Nanobody side chains against a Reichenbachiella plasmid stabilization protein

The site on this plasmid stabilization protein from Reichenbachiella poses a mixed chemical problem. Hydrophobic side chains lie among acidic, basic and neutral polar ones, on a surface made of both helix and strand. A binder has to cover the hydrophobic parts while leaving the charges and backbone groups with hydrogen-bonding partners or access to water. All structures and binding effects described here are computed predictions, not experimental measurements.

Target sequence: MAYAVEITKAAEEDIRDAYLFYTEQNNGLGHAFEVRLQQAIDSIHTFPFKSQTRFEQTRIIYLKKFPYGVHFRIDKSNSTILIVAVFHTSRDSDLWTTR

Starting nanobody sequence: EVQLVESGGGLVQPGGSLRLSCAASGRTSSIKIMAWFRQAPGQEREFVAGIIIAIGLLLYADSVRGRFTNSRDNSKNTLYLQMNSLRAEDTAVYYCAANVGSSIGQMRDGDTADYWGQGTLVTVSS

Residues are numbered sequentially along each chain, not by an antibody scheme. In the starting model, the binder's CDR2 loop runs along a target strand. Binder Leu58 forms backbone hydrogen bonds with target Val5 and Ile7, flanked by Leu57 and Leu59, while Ile55 rests on the target's helical Gln38. From the framework, Tyr60 packs on target Glu6 and Arg65 makes a salt bridge with it. The CDR3 loop faces the helices, where binder Ile104 contacts target Ile15, Glu34 and Leu37, and Arg108 pairs with target Glu12.

Every swap is in the binder. Each trial is made from, and compared with, the current lead, which at first is the starting design.

Trial 1. What does Ile104Asn do in CDR3? Result: The variant is predicted to bind more weakly, and the starting design remains the current lead. Ile104 packs on target Ile15, Glu34 and Leu37, and its backbone hydrogen-bonds to Glu34. The asparagine variant cannot be placed reliably, so its contacts are unknown. A polar amide is probably a poor substitute for a hydrocarbon side chain beside Ile15 and Leu37.

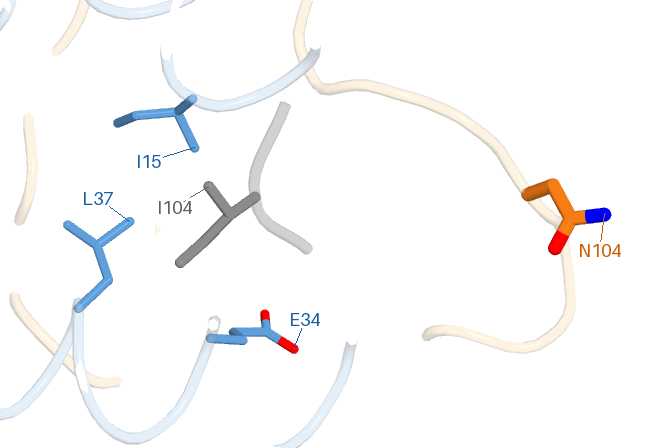
Ile104Asn near target Ile15, Glu34 and Leu37, with the designs superimposed, the old side chain in gray, the new one in orange and target residues in blue. Only one of the repeated predictions is pictured each time, with dashes for its possible hydrogen bonds; only those that persist from model to model count as bonds in the text.

Trial 2. How does Leu59Tyr fare in CDR2? Result: It ranks worse and is set aside. Leu59 lies against target Ile7 on the strand and Glu12 on a helix. With tyrosine there, the model does not settle on a binding arrangement. A long, rigid ring may be harder to fit between these two parts of the target than a leucine.

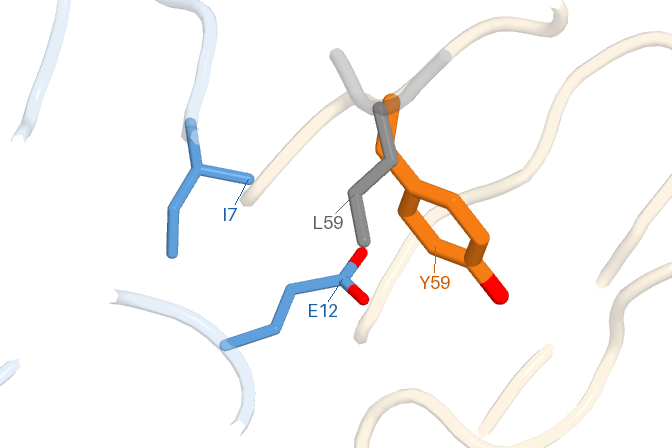
Leu59Tyr with target Ile7 and Glu12.

Trial 3. What follows from Ala54Lys in CDR2? Result: The design is predicted to bind more tightly and becomes the current lead. Ala54 only grazes target Gln38, and Lys54 has no consistent contact with the target. Lysine adds a positive charge, but no salt bridge to the target appears, so the contacts leave the gain unexplained.

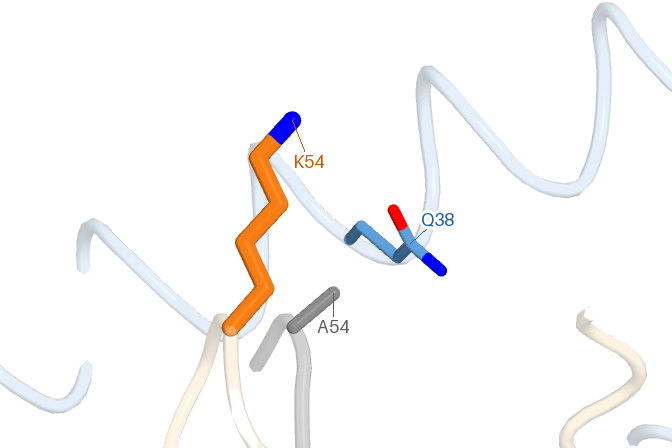
Ala54Lys with target Gln38.

Trial 4. What is the effect of Leu58Ala, opposite the target strand? Result: It ranks far worse, and leucine stays. Leu58 hydrogen-bonds through its backbone to target Val5 and Ile7 and packs its side chain on Glu6. Alanine has the same backbone groups, yet the variant yields no dependable model of the complex. The leucine side chain may therefore help hold this stretch in position for pairing.

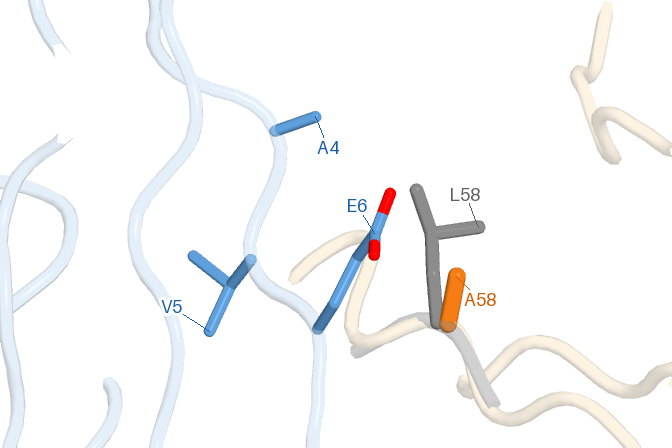
Leu58Ala with target Ala4, Val5 and Glu6.

Trial 5. How does the pair Leu58His/Gln106Ala compare? Result: Predicted binding is much weaker, and neither swap is kept. In the current lead, Leu58 pairs with the target strand and packs on Glu6, whereas Gln106 in CDR3 only brushes target Glu12 and Arg16. The variant's placement is uncertain. Trial 4 makes position 58 the likelier cause, but the two swaps are not separated here.

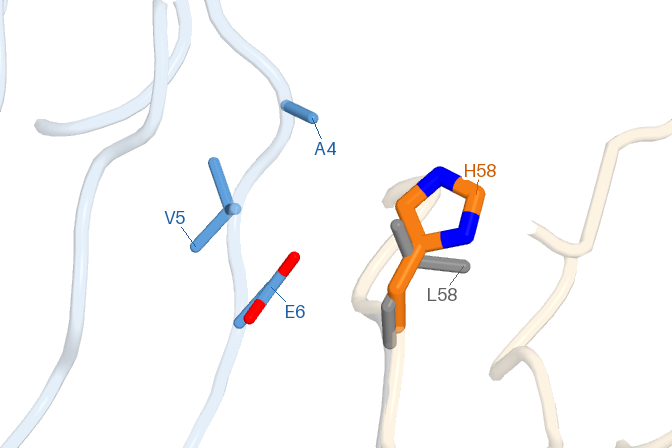
Leu58His with target Ala4, Val5 and Glu6.

Trial 6. What happens with Ile104Arg? Result: The variant ranks far worse and is dropped. Ile104 in the current lead packs on target Ile15 and Leu37, and no reliable arrangement emerges with arginine. Target Glu34 might seem to offer a salt bridge, but a long, charged side chain probably suits the hydrophobic neighbors poorly, as the polar one in trial 1 appears to.

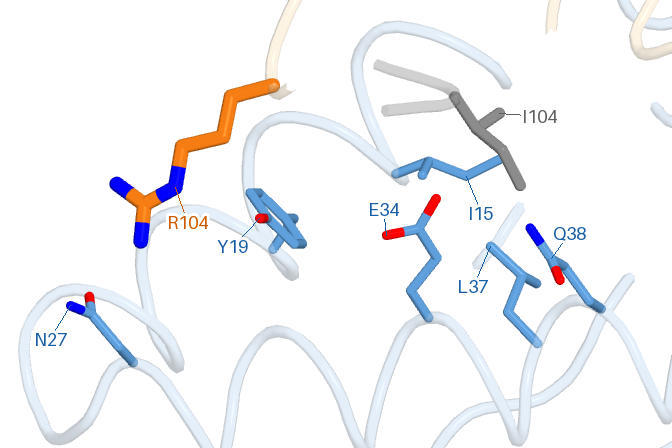
Ile104Arg near target Ile15, Tyr19, Glu34 and Leu37, with the designs superimposed.

Trial 7. Where does Leu58Phe leave the design? Result: It is predicted to bind more weakly, so the current lead stands. Phe58 retains both backbone hydrogen bonds to target Val5 and Ile7 but loses leucine's packing on Glu6. This suggests that strand pairing is only part of the job. The shape of the side chain seems to matter too, and a flat ring does not reproduce it.

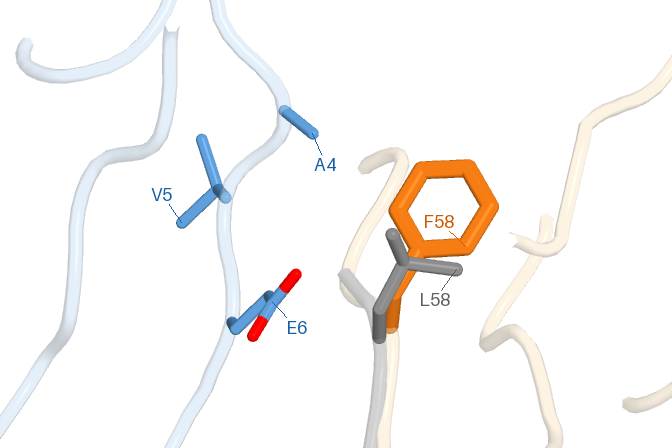
Leu58Phe with target Ala4, Val5 and Glu6.

Trial 8. How does the neighboring position respond to Leu57Gln? Result: The design ranks far worse, and Leu57 is retained. The leucine packs on target Val5, Ile7 and Ile41, a wholly hydrophobic group spanning strand and helix. The glutamine variant has no well-defined placement. Its amide would probably have to shed water here without finding hydrogen-bonding partners among those side chains.

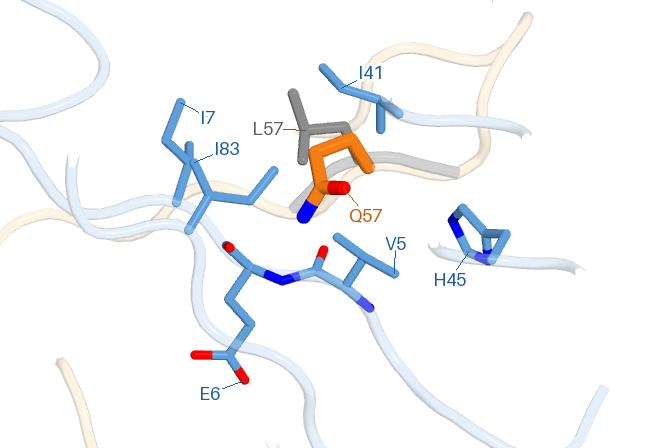
Leu57Gln near target Val5, Ile7, Ile41 and Ile83, with the designs superimposed.

Trial 9. What does Gln106Val change in CDR3? Result: Predicted binding is about the same, and the swap is not carried forward. Gln106 lightly touches target Glu12 and Arg16, and Val106 only grazes Arg16. Nearby, binder Ser103 gains a hydrogen bond to target Glu34, and Ile104 trades packing on target Leu37 for Tyr19. Position 106 appears peripheral, which fits the suspicion that position 58 was responsible in trial 5.

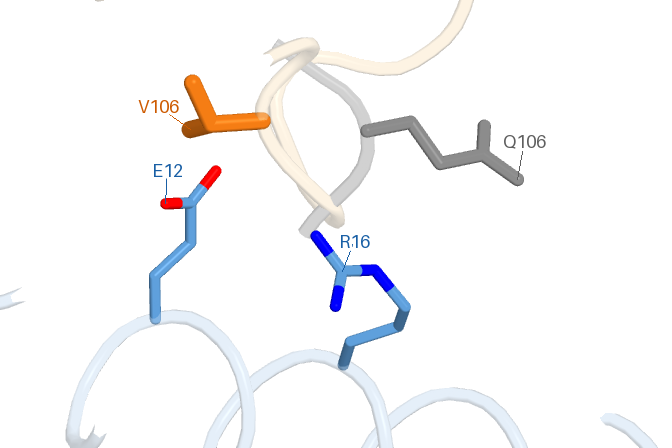
Gln106Val with target Glu12 and Arg16.

Trial 10. What comes of Ser103Phe/Gly105Met in CDR3? Result: The pair ranks better, and both swaps join Lys54 in the current lead. Ser103 only skims target Tyr19 and Glu34, while Phe103 packs on Glu34 and Gln38. Gly105 makes slight contact with target Glu12, Ile15 and Arg16, while Met105 packs on Arg16, Tyr19 and Leu20. Binder Ile104 also gains packing on target Tyr19, and Met107 on Glu12 and Ile15, although Leu57 loses Ile41. Larger nonpolar side chains plausibly cover more of the helices, including the carbon stems of polar residues, but neither swap can be credited alone.

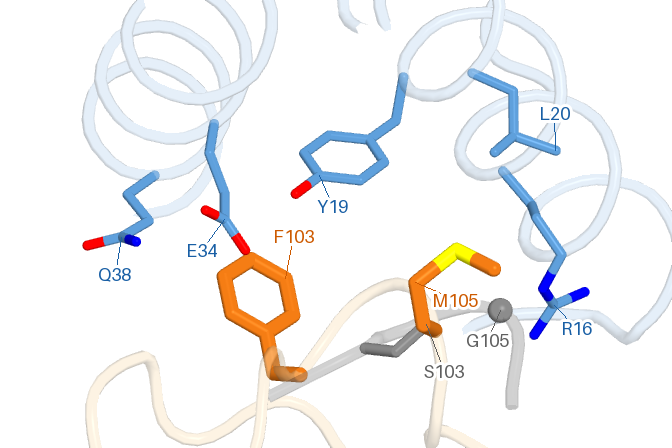
Ser103Phe/Gly105Met near target Arg16, Tyr19, Leu20, Glu34 and Gln38, with the designs superimposed.

Trial 11. How does CDR2 respond to Leu57Ile/Leu59Glu? Result: The variant is predicted to bind much more weakly and is discarded. In the current lead, Leu57 packs on target Val5, Glu6 and Ile7, and Leu59 on Ile7. The new complex is too uncertain to read contacts from. Glutamate would bring a negative charge near hydrophobic Ile7 and acidic Glu12, and isoleucine moves a branch closer to the backbone. Either or both could be responsible.

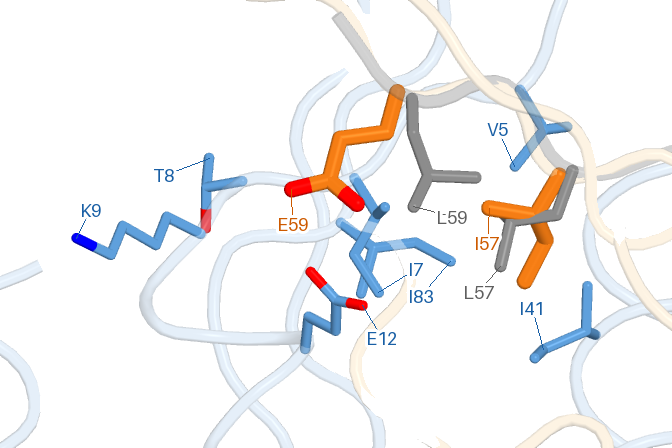
Leu57Ile/Leu59Glu with target Val5, Ile7, Lys9, Glu12 and Ile41.

Trial 12. What is the effect of Phe103Asp/Ile104Lys? Result: It ranks far worse, leaving the current lead unchanged. Phe103 packs on target Glu34 and Gln38, and Ile104 on Ile15, Tyr19 and Glu34. With both replaced by charged residues, the model finds no convincing way to seat the binder. Aspartate might repel Glu34, and lysine recalls the arginine of trial 6, but their shares of the loss are unknown.

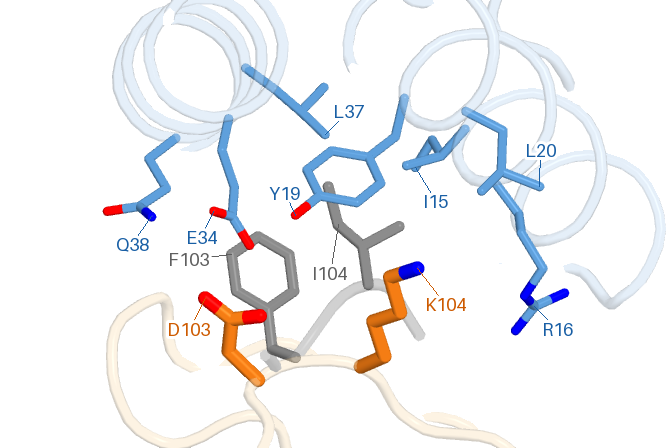
Phe103Asp/Ile104Lys near target Ile15, Tyr19, Glu34, Leu37 and Gln38, with the designs superimposed.

Trial 13. What does the isomeric swap Leu58Ile do? Result: Predicted binding is far weaker, and leucine stays. Leu58's backbone hydrogen bonds to target Val5 and Ile7 and its packing on Glu6 give way to a glancing contact with Ile7. In CDR3, Ser102 loses a hydrogen bond to target Glu34, and Met107 loses its packing on Ile15. Since the two side chains have the same size and similar hydrophobicity, shape is the likely difference, in keeping with the other replacements at 58.

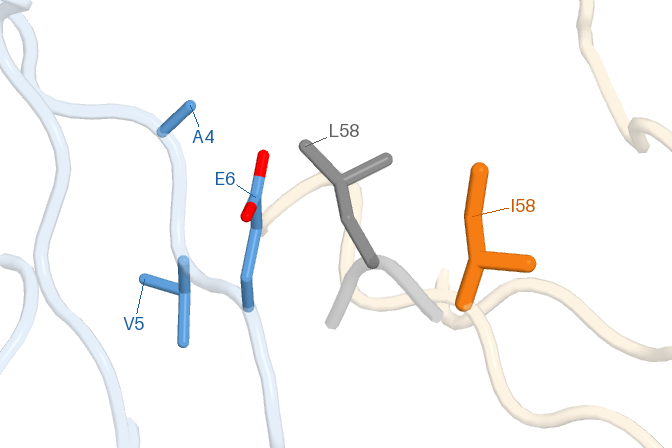
Leu58Ile with target Ala4, Val5 and Glu6.

Trial 14. How does Ala113Tyr, late in CDR3, fare? Result: It is predicted to bind more tightly and enters the current lead. Neither alanine nor tyrosine makes lasting contact with the target, but the interface shifts elsewhere. Binder Ile55 gains packing on target Asp42, Asp62 forms a salt bridge with target Lys9, and the Ser102 backbone hydrogen-bonds to target Gln38. Binder Leu57 loses its packing on Glu6, Leu58 its hydrogen bond to Ile7, and Arg65 its salt bridge with Glu6. The tyrosine may act indirectly by altering how the loop sits, though the contacts do not establish this.

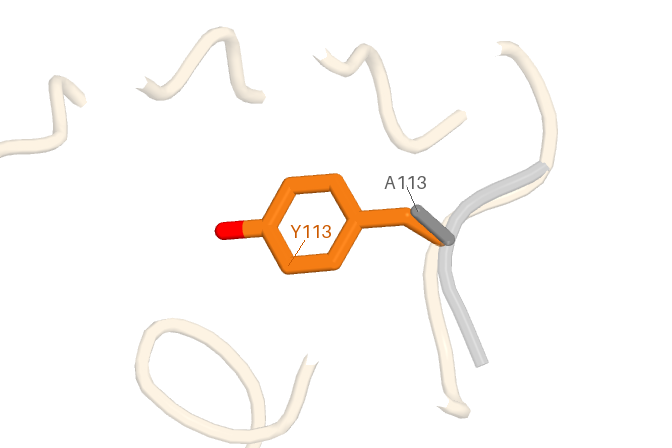
Ala113Tyr with the designs superimposed and no target residue close enough to be drawn.

Trial 15. What happens with Ile104Tyr? Result: The design ranks far worse, so isoleucine remains. Ile104 now packs on target Glu34, Leu37 and Gln38, with a backbone hydrogen bond to Glu34. Tyr104 keeps only the packing on Glu34. The three strand contacts lost in trial 14 return, but the binder gives up Ile55's packing on Asp42, Asp62's salt bridge with Lys9, and a hydrogen bond from Arg65 to the Ile7 backbone. Together with asparagine and arginine, tyrosine suggests that this spot needs a side chain both compact and nonpolar.

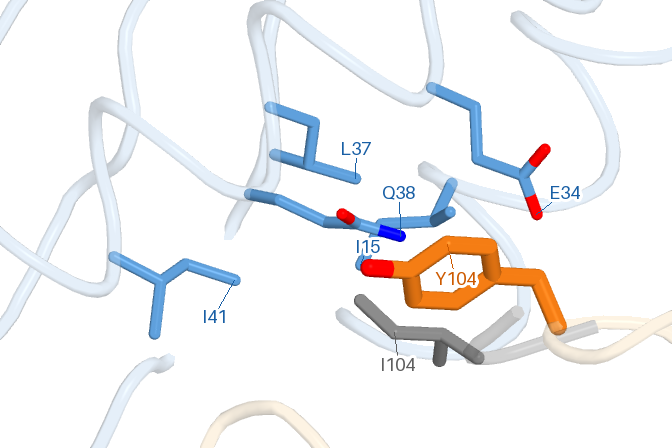
Ile104Tyr with target Ile15, Glu34, Leu37, Gln38 and Ile41.

Trial 16. What does Leu57Ile do on its own? Result: It is predicted to bind much more weakly and is not kept. Ile57 preserves leucine's packing on target Val5 and Ile7 and adds Ile41. Binder Leu58 regains its hydrogen bond to Ile7, and Arg65 its salt bridge with Glu6. Lost are the Ile55 backbone hydrogen bond to target His45, the Asp62 salt bridge with Lys9, and Arg65's bond to the Ile7 backbone. The local contacts do not explain so large a drop, but the changed branching may shift the loop. This swap could also account for trial 11, leaving the effect of Glu59 unresolved.

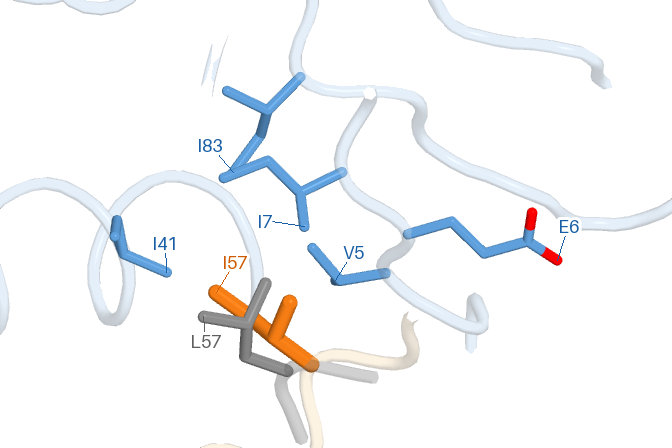
Leu57Ile with target Val5, Glu6, Ile7, Ile41 and Ile83.

Trial 17. How does Phe103Arg compare? Result: It ranks about the same, and the current lead keeps phenylalanine. Phe103 packs on target His31 and Glu34, whereas Arg103 packs on His31 and hydrogen-bonds to it. The new polar contact may offset the lost packing on Glu34. An aromatic ring is apparently not essential here, and this position tolerates the arginine that its neighbor 104 does not.

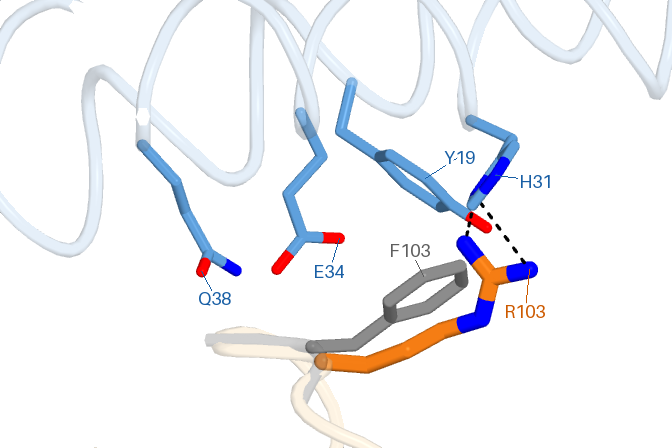
Phe103Arg with target Tyr19, His31, Glu34 and Gln38.

Trial 18. What follows from Leu57Tyr? Result: The variant ranks far worse and is set aside. Leu57 packs on target Val5 and Ile7, and the tyrosine variant gives no trustworthy arrangement. The ring may be too bulky for this space. Since glutamine and isoleucine also fare poorly, the position seems to depend on leucine's shape as well as its hydrophobicity.

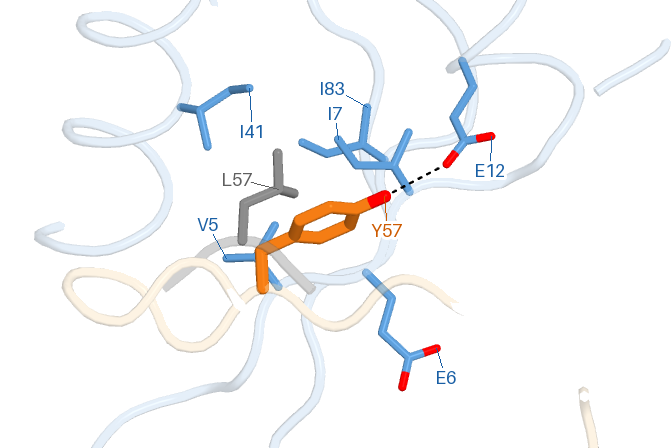
Leu57Tyr with target Val5, Ile7, Ile41 and Ile83.

The best design overall is the one from trial 14, carrying Ala54Lys/Ser103Phe/Gly105Met/Ala113Tyr. It ranks far better than the starting design, and its interface is predicted with confidence.

Final nanobody sequence: EVQLVESGGGLVQPGGSLRLSCAASGRTSSIKIMAWFRQAPGQEREFVAGIIIKIGLLLYADSVRGRFTNSRDNSKNTLYLQMNSLRAEDTAVYYCAANVGSFIMQMRDGDTYDYWGQGTLVTVSS

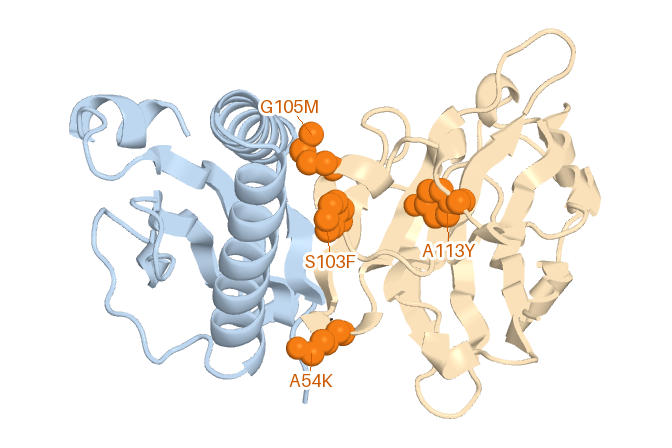
The whole final complex, with the target in pale blue, the binder in pale orange and the side chains that differ from the start as orange spheres.

Against the target strand, the predictions favor three consecutive binder leucines. Leu57 covers target Val5 and Ile7, Leu58 pairs its backbone with Val5 and packs on Glu6, and Leu59 spans Ile7 and Glu12. Against the helices, they favor compact, nonpolar Ile104 on target Glu34, Leu37 and Gln38. Its larger neighbors are favored as a pair, with Phe103 on target His31 and Glu34 and Met105 on Ile15, Arg16 and Tyr19. The backbones of both 104 and 105 hydrogen-bond to Glu34.

The modelled interface also includes binder Ile55 on target Gln38, Ile41 and Asp42, Tyr60 on Glu6, and salt bridges from Asp62 to Lys9 and from Arg108 to Glu12, though no swap tests these positions. Lys54 and Tyr113 are favored without steady target contact. There is room for variation at 103, where arginine does about as well, and at 106, where valine does.

The predictions argue against polar, charged or bulky aromatic side chains at 104, tyrosine at 59, and every replacement tried at 57 and 58, even isoleucine. They favor keeping the shapes of these central side chains and adding contact around them.